The target is an HNH endonuclease signature motif containing protein from Paenibacillus.

Target sequence: MANRRGSRRQGPLTEEQIRERKRGYDRKYRAENPHMAFYMTSRYLAKKAGAFSDLTPEDALDIYNMPNVCAYCGKDHGENPPKRAIHIDHIIPMKQGGPNSRWNLTKVCGACNASKETESLISFRERTPAFTQVRFDAVIAGMVERSGKSTQGITQLLEQSHAFELAFQAERDRMLELLAA

Starting binder sequence: SSPREEFERELEEVIEEMEAQVDEYFAELDDSGDPDDGTSEDGIEDLFEYLFDEYTYRLHEVFEKWDREDR

Co-folded model of the target and the binder:
């Protein structure tokens, strides 16, 4: 008997009994839905950034179930990595206009995530020896496959992200030059 | 509307309420309510994990009503 309509007894469940049931539900539903924290977080951050978002819970589950292999350095973290050993990265950073979309997501290790942060993929490739041309091309191929866009279309988006980054750096450098004068 | 669309709408309502709690959390830190100022993605994810625990009974009721295996 899972649930009863109200009973003649005073308070059919105490507050402690309610809390105990919630704790049981918490463990079950978090364990069955491990992707949802990422889904809610990415959705929230996309709203705050003003980024286009079409990510669904199913998309989040799909990326969550991908092999735990870093797309950038190639390290394989296995089936049950420690918390925060693997992150889901927006390949084109949302601050550079990248969408919160399945095709713009990949799994990366904590070290690559911290190193790249909001840097364009092109800049990260140029300065990161472990992120080889082979893996760079594979990231693009995955974006093409999942978006249905052409390789040229994906490359154009990556170049635009990089151009935004370079323009921002140039304006910052101009400000620093003015301050030094 | 389809049962899938009704499920998505009910789930959306709960998640929007959770998002409002996150906004309120940052407003109580005497900030603009903007998470940009030193707040990490990991920290926000931890907050949603916490809220997931607080909202699990409601989420469970939504999922039970729309059991994916019986759709």
């Amino acid at each position: 008997m899972a649930n009863r309509r109200g009973s003649r007894r005073q308070g059919p469940l105490t507050e402690e009994q309610i809390r105990e049931r919630k704790r049981g539900y918490d463990r079950k539903y978090r364990a069955e839905n491990p992707h949802m924290a990422f889904y809610m977080t990415s959705r929230y951050l996309a709203k705050k950034a003003g980024a286009f978002s079409d990510l669904t819970p199913e998309d989040a589950l799909d990326i969550y179930n991908m092999p735990n292999v870093c797309a950038y350095c190639g390290k394989d973290h296995g089936e049950n990595p420690p918390k925060r050993a693997i992150h889901i990265d927006h390949i084109i950073p949302m601050k550079q206009g990248g969408p919160n979309s399945r095709w713009n997501l990949t799994k990366v290790c904590g070290a690559c995530n911290a190193s790249k942060e909001t840097e364009s993929l092109i800049s990260f490739r140029e300065r990161t020896p472990a992120f080889t041309q082979v893996r760079f091309d594979a990231v693009i191929a995955g974006m093409v496959e999942r978006s249905g866009k052409s390789t040229q279309g994906i490359t154009q988006l990556l170049e635009q992200s990089h151009a935004f980054e370079l323009a921002f750096q140039a304006e910052r450098d101009r400000m620093l030059e003015l301050l030094a004068a | 509307s389809s049962p899938r669309e009704e499920f998505e709408r009910e789930l959306e309502e709960v998640i929007e309420e959770m998002e409002a709690q996150v906004d309120e959390y940052f407003a109580e830190l005497d900030d603009s309510g903007d998470p940009d100022d030193g707040t990490s993605e990991d920290g926000i994810e931890d907050l949603f994990e916490y809220l997931f625990d607080e909202y699990t009974y409601r989420l469970h009721e939504v999922f039970e009503k729309w059991d994916r295996e019986d759709r």

All structures and outcomes here are computed rather than measured, with each effect found by comparing how a predicted interface scores before and after a change.

What happens when the binder's phenylalanine 48 is changed to histidine? This ring, on the second helix, rests against the target's Met40, Thr41 and Tyr44. The variant ranks far worse than the starting design, and the model cannot place it on the target with confidence. Histidine is smaller and more polar, so it probably makes a poor partner for this largely nonpolar patch.

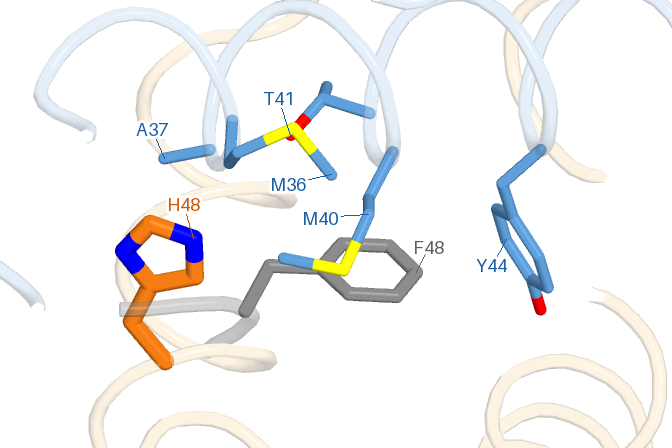
Phenylalanine 48 to histidine, overlaid on the earlier pose near target Met40, Thr41 and Tyr44, with the old side chain gray, the new one orange and target residues blue. Dashes in these pictures mark polar contacts in a single prediction; some don't hold up in repeat predictions, and the text doesn't count them.

Does it matter if the binder's glutamate 28 is changed to arginine? The glutamate lies on the first helix and has no lasting contact with the target. The score is essentially unchanged, so the starting design remains the running best. Arginine finds no partner either, which likely explains why even a reversal of charge is tolerated.

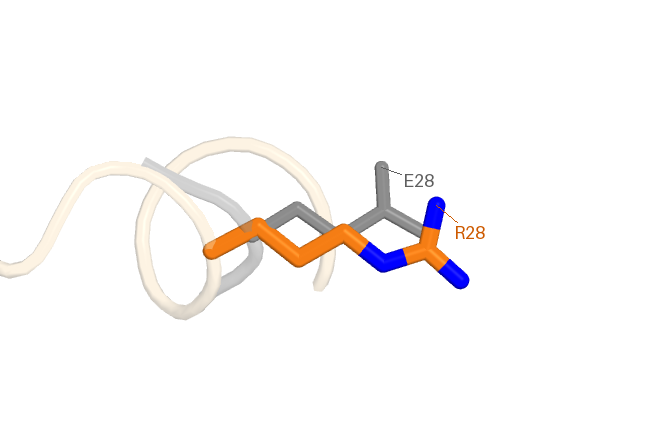
Glutamate 28 to arginine, with no target residue near enough to be drawn.

How does the design respond to changing aspartate 23 to phenylalanine? From the binder's first helix, the aspartate lies against the target's Tyr44, hydrogen bonds to it and forms a salt bridge with Lys48. Predicted affinity is much lower, and no reliable binding arrangement emerges. A phenyl ring can supply neither the hydrogen bond nor the charge, and their loss is a plausible cause.

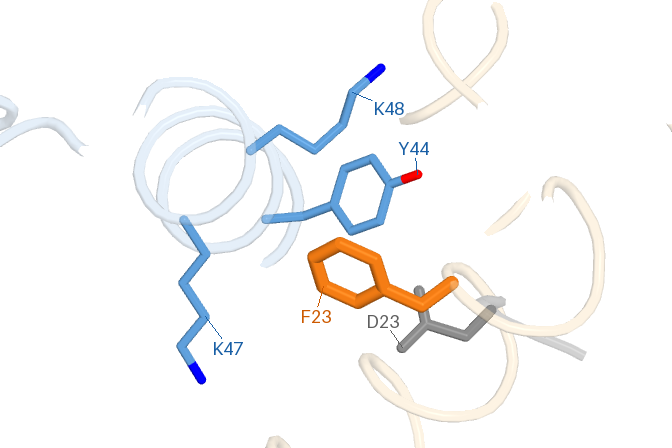
Aspartate 23 to phenylalanine, beside target Tyr44, Lys47 and Lys48.

What about changing glutamate 16 to tyrosine, also on the binder's first helix? The glutamate only grazes the target's Arg43. This variant ranks level with the running best and is not kept. Tyrosine just brushes the target's Lys47, while elsewhere the binder's Ile44 gains contact with target Tyr44 and its Phe63 with target Met36. Position 16 seems too peripheral for this exchange to matter.

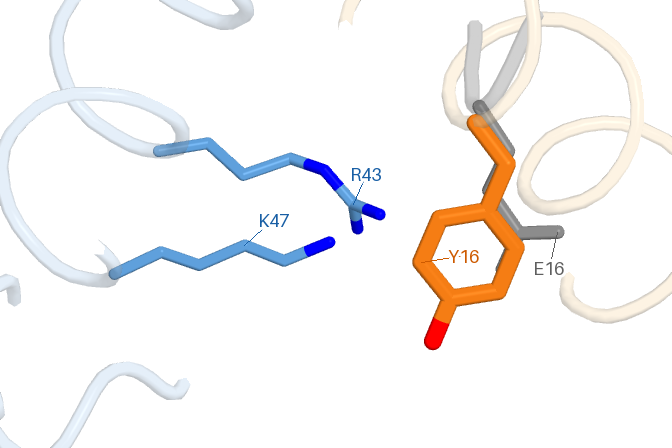
Glutamate 16 to tyrosine, near target Arg43 and Lys47.

One helical turn along, what follows from changing the binder's glutamate 19 to phenylalanine? The glutamate lies against the target's Arg43 and Tyr44 and makes salt bridges with Arg43 and Lys47. The substitution is predicted to destabilize the complex. Phenylalanine still touches Arg43 and Tyr44, but the salt bridges are gone, suggesting that this basic patch rewards charge as well as shape.

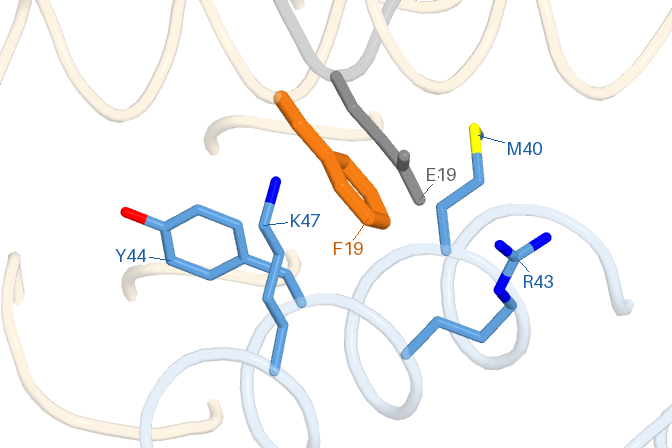
Glutamate 19 to phenylalanine, among target Met40, Arg43, Tyr44 and Lys47.

What is the effect of changing the binder's glutamate 45 to aspartate? On the second helix, the glutamate sits against the target's Ala37 and Thr41. The variant is far inferior by the score, and its position on the target becomes uncertain. The charge is the same, so the missing methylene group may be responsible: aspartate offers less reach and less nonpolar surface, and it is less comfortable in a helix.

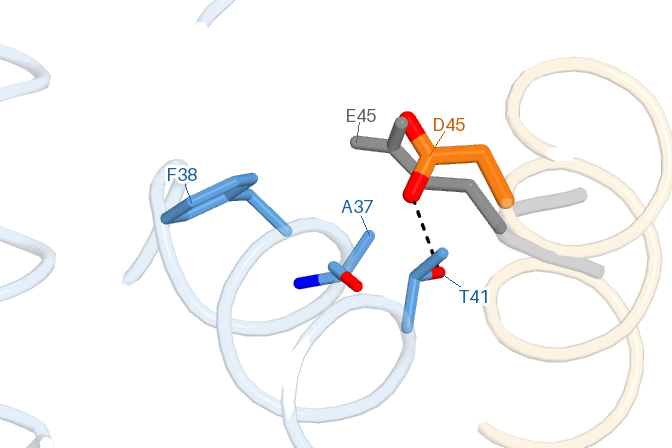
Glutamate 45 to aspartate, next to target Ala37, Phe38 and Thr41.

Farther along the binder's second helix, how does changing threonine 56 to glutamine fare? Threonine touches the target's Tyr25 and Asp26 and hydrogen bonds to Asp26. The variant outperforms the starting design in silico and becomes the running best, so Gln56 is carried forward. Glutamine keeps the same partners and a hydrogen bond to Asp26, so the contacts alone do not explain the gain. Its longer side chain may reach Asp26 more easily, and it generally suits a helix better than the branched threonine.

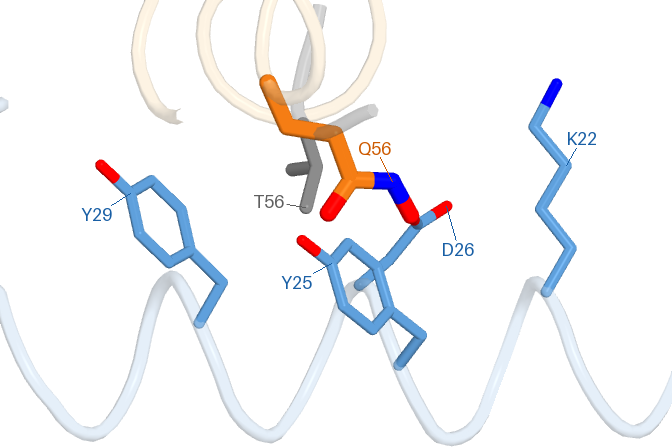
Threonine 56 to glutamine, with target Lys22, Tyr25, Asp26 and Tyr29.

What comes of changing the binder's tyrosine 50 to aspartate? This tyrosine, on the second helix, does not consistently touch the target. The variant ranks far worse than the running best, and the model no longer settles on a trustworthy complex. No direct contact accounts for this. The ring may support the binder's own fold, or aspartate may weaken a helix already crowded with acidic residues.

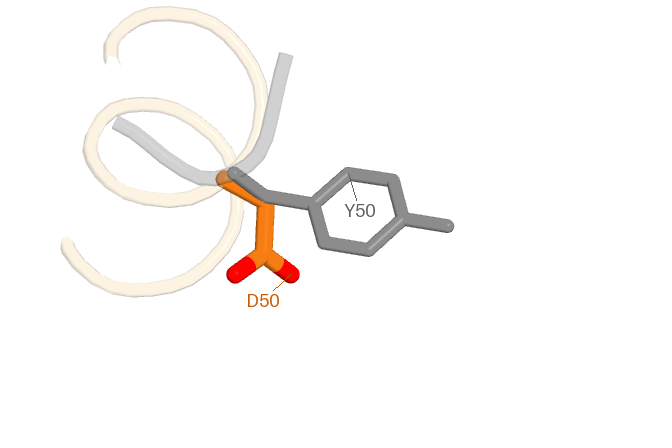
Tyrosine 50 to aspartate, overlaid on the earlier pose, with no target residue within drawing range.

And if the binder's glutamine 21 is changed to glutamate? This first-helix residue has no regular partner on the target. Predicted affinity holds steady, and the substitution is not adopted. Glutamate also stays out of contact, so its added charge apparently has little to act on.

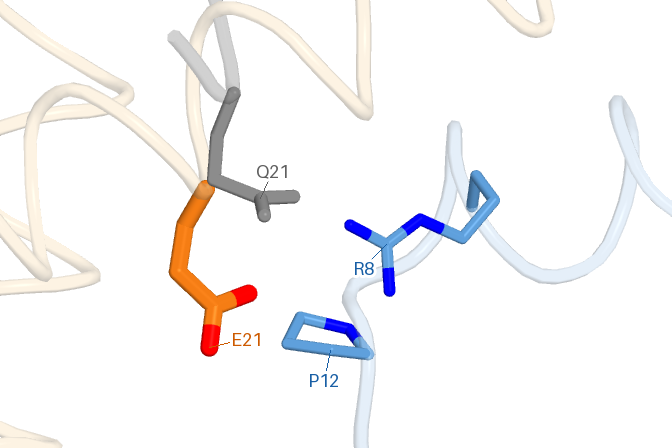
Glutamine 21 to glutamate, with target Arg8 and Pro12.

Returning to the binder's position 48, what does changing phenylalanine to tyrosine do? As before, the original ring meets the target's Met40, Thr41 and Tyr44. The variant underperforms the running best in silico by a wide margin. Tyrosine touches the same residues, and the binder's Ile44 even gains contact with target Tyr44, so no lost partner explains the drop. Both histidine and tyrosine bring polar atoms into this site, which suggests that it prefers a wholly nonpolar ring.

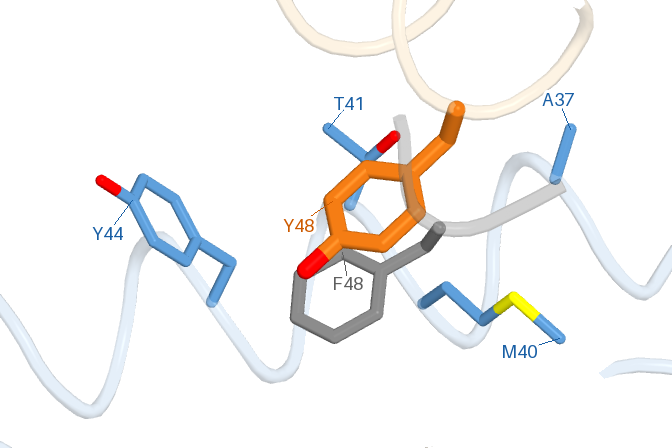
Phenylalanine 48 to tyrosine, against target Ala37, Met40, Thr41 and Tyr44.

Near the start of the binder's first helix, what happens on changing arginine 4 to histidine? The arginine forms a salt bridge with the target's Glu58. This substitution is predicted to destabilize the complex severely, and the modelled docking becomes unreliable. Histidine is shorter and mostly uncharged at neutral pH, so it probably cannot maintain a link that helps hold this end of the helix.

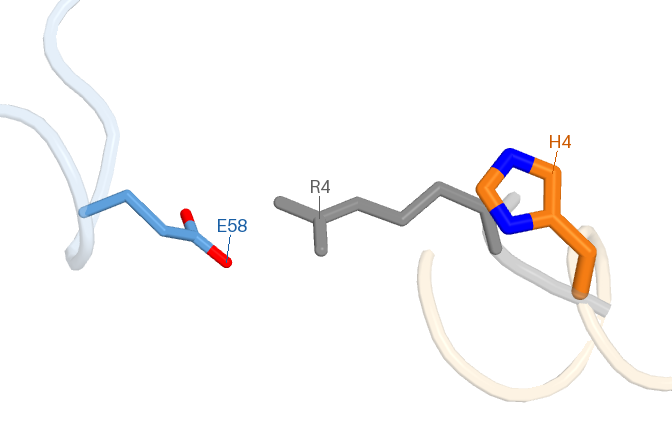
Arginine 4 to histidine, overlaid on the earlier pose beside target Glu58.

How does changing the binder's glutamate 49 to tyrosine turn out? In the running best, this second-helix residue touches the target's Arg30 and Ala37 and forms a salt bridge with Lys83. Predicted affinity is far lower. Tyrosine retains only the contact with Ala37. Nearby, the binder's Asp42 loses its hydrogen bond to target His87, although the binder's Glu45 gains a salt bridge with target Arg84. A bulky neutral ring appears to disturb the polar network around the target's basic loop.

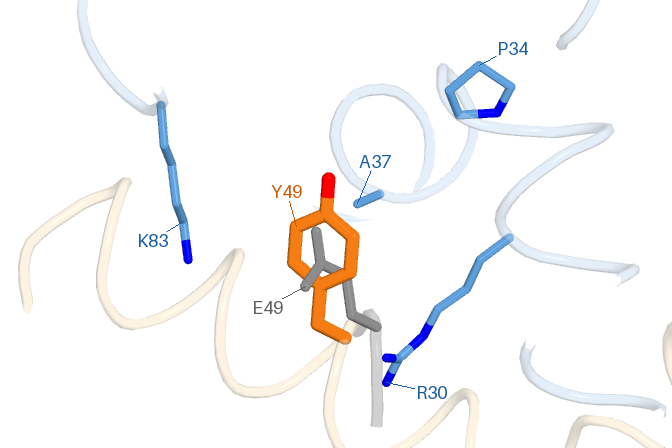
Glutamate 49 to tyrosine, near target Arg30, Pro34, Ala37 and Lys83.

What about changing histidine 60 to aspartate, late in the binder's second helix? The histidine leans on the target's Tyr29. The result is inferior by the score. Aspartate makes no sustained contact with the target, probably because a short, charged side chain cannot cover an aromatic neighbor as a ring can.

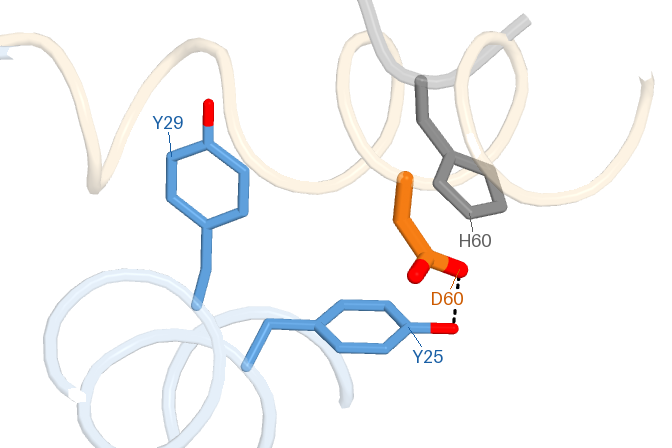
Histidine 60 to aspartate, near target Tyr25 and Tyr29.

Back on the binder's first helix, what is the effect of changing glutamate 12 to aspartate? The glutamate makes a salt bridge with the target's Arg43. This variant ranks better and becomes the running best, carrying Asp12 alongside Gln56. Aspartate keeps the salt bridge, so the reason is not evident from its contacts. A shorter side chain may hold the charge in place with less loss of flexibility. The same shortening was costly at position 45, where the side chain served for packing.

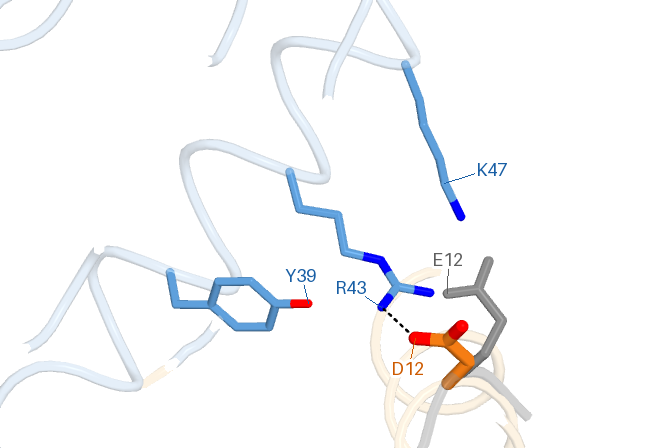
Glutamate 12 to aspartate, with target Tyr39, Arg43 and Lys47.

What happens when the binder's phenylalanine 52 is changed to tyrosine? This second-helix ring nestles among the target's Tyr29, Arg30, Asn33, Met36 and Met40. The variant underperforms in silico and is set aside. Tyrosine keeps contact with Tyr29, Met36 and Met40 but loses Arg30 and Asn33. The extra hydroxyl may force the ring to shift within a snug pocket.

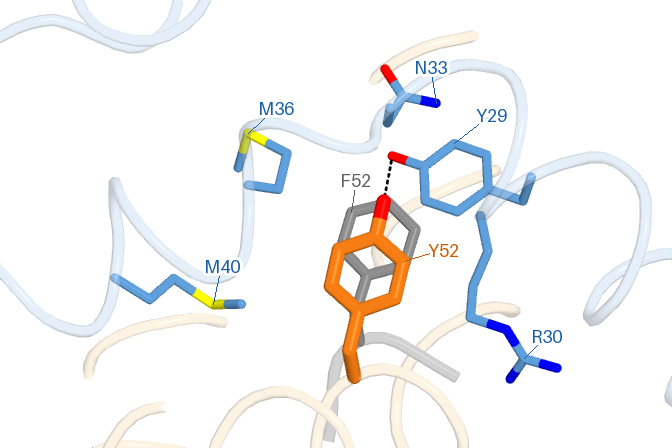
Phenylalanine 52 to tyrosine, among target Tyr29, Arg30, Asn33, Met36 and Met40.

The best design overall combines threonine 56 to glutamine with glutamate 12 to aspartate. It ranks far better than the starting design, and its interface is predicted with confidence.

Final binder sequence: SSPREEFERELDEVIEEMEAQVDEYFAELDDSGDPDDGTSEDGIEDLFEYLFDEYQYRLHEVFEKWDREDR

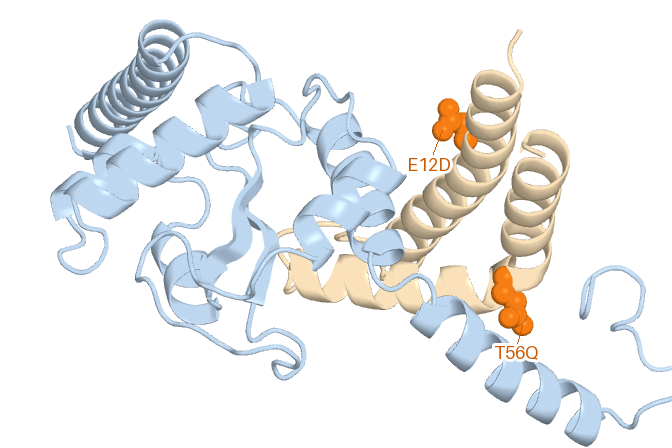
The whole final complex, with the target pale blue, the binder pale orange and the side chains that differ from the start as orange spheres.

For this target, the predictions favor a nonpolar center surrounded by matched charges. The binder's Phe48 and Phe52 cover the surface around target Met36, Met40, Thr41 and Tyr44, and both fare better as phenylalanine than as the more polar rings tried. Around them, acidic binder residues meet basic target residues: Asp12 pairs with Arg43, Glu19 with Arg43 and Lys47, Asp23 with Lys48, and Glu49 with Lys83. The binder's Asp42 and Asp46 also engage the target's Lys83 and Arg84 loop, though neither was varied. At the binder's position 4 the charges are reversed, with arginine favored opposite target Glu58.

The preferred side-chain length depends on the site: aspartate at binder position 12, glutamate at 45, and glutamine at 56 to hydrogen bond with target Asp26. Histidine at 60 is preferred to aspartate beside target Tyr29. Binder positions 16, 21 and 28 tolerate the substitutions tried. The predictions argue against replacing the acids at 19, 23 and 49 with aromatic rings, adding polar groups to the central phenylalanines, or assuming that a residue such as Tyr50 is expendable because it makes no lasting contact with the target.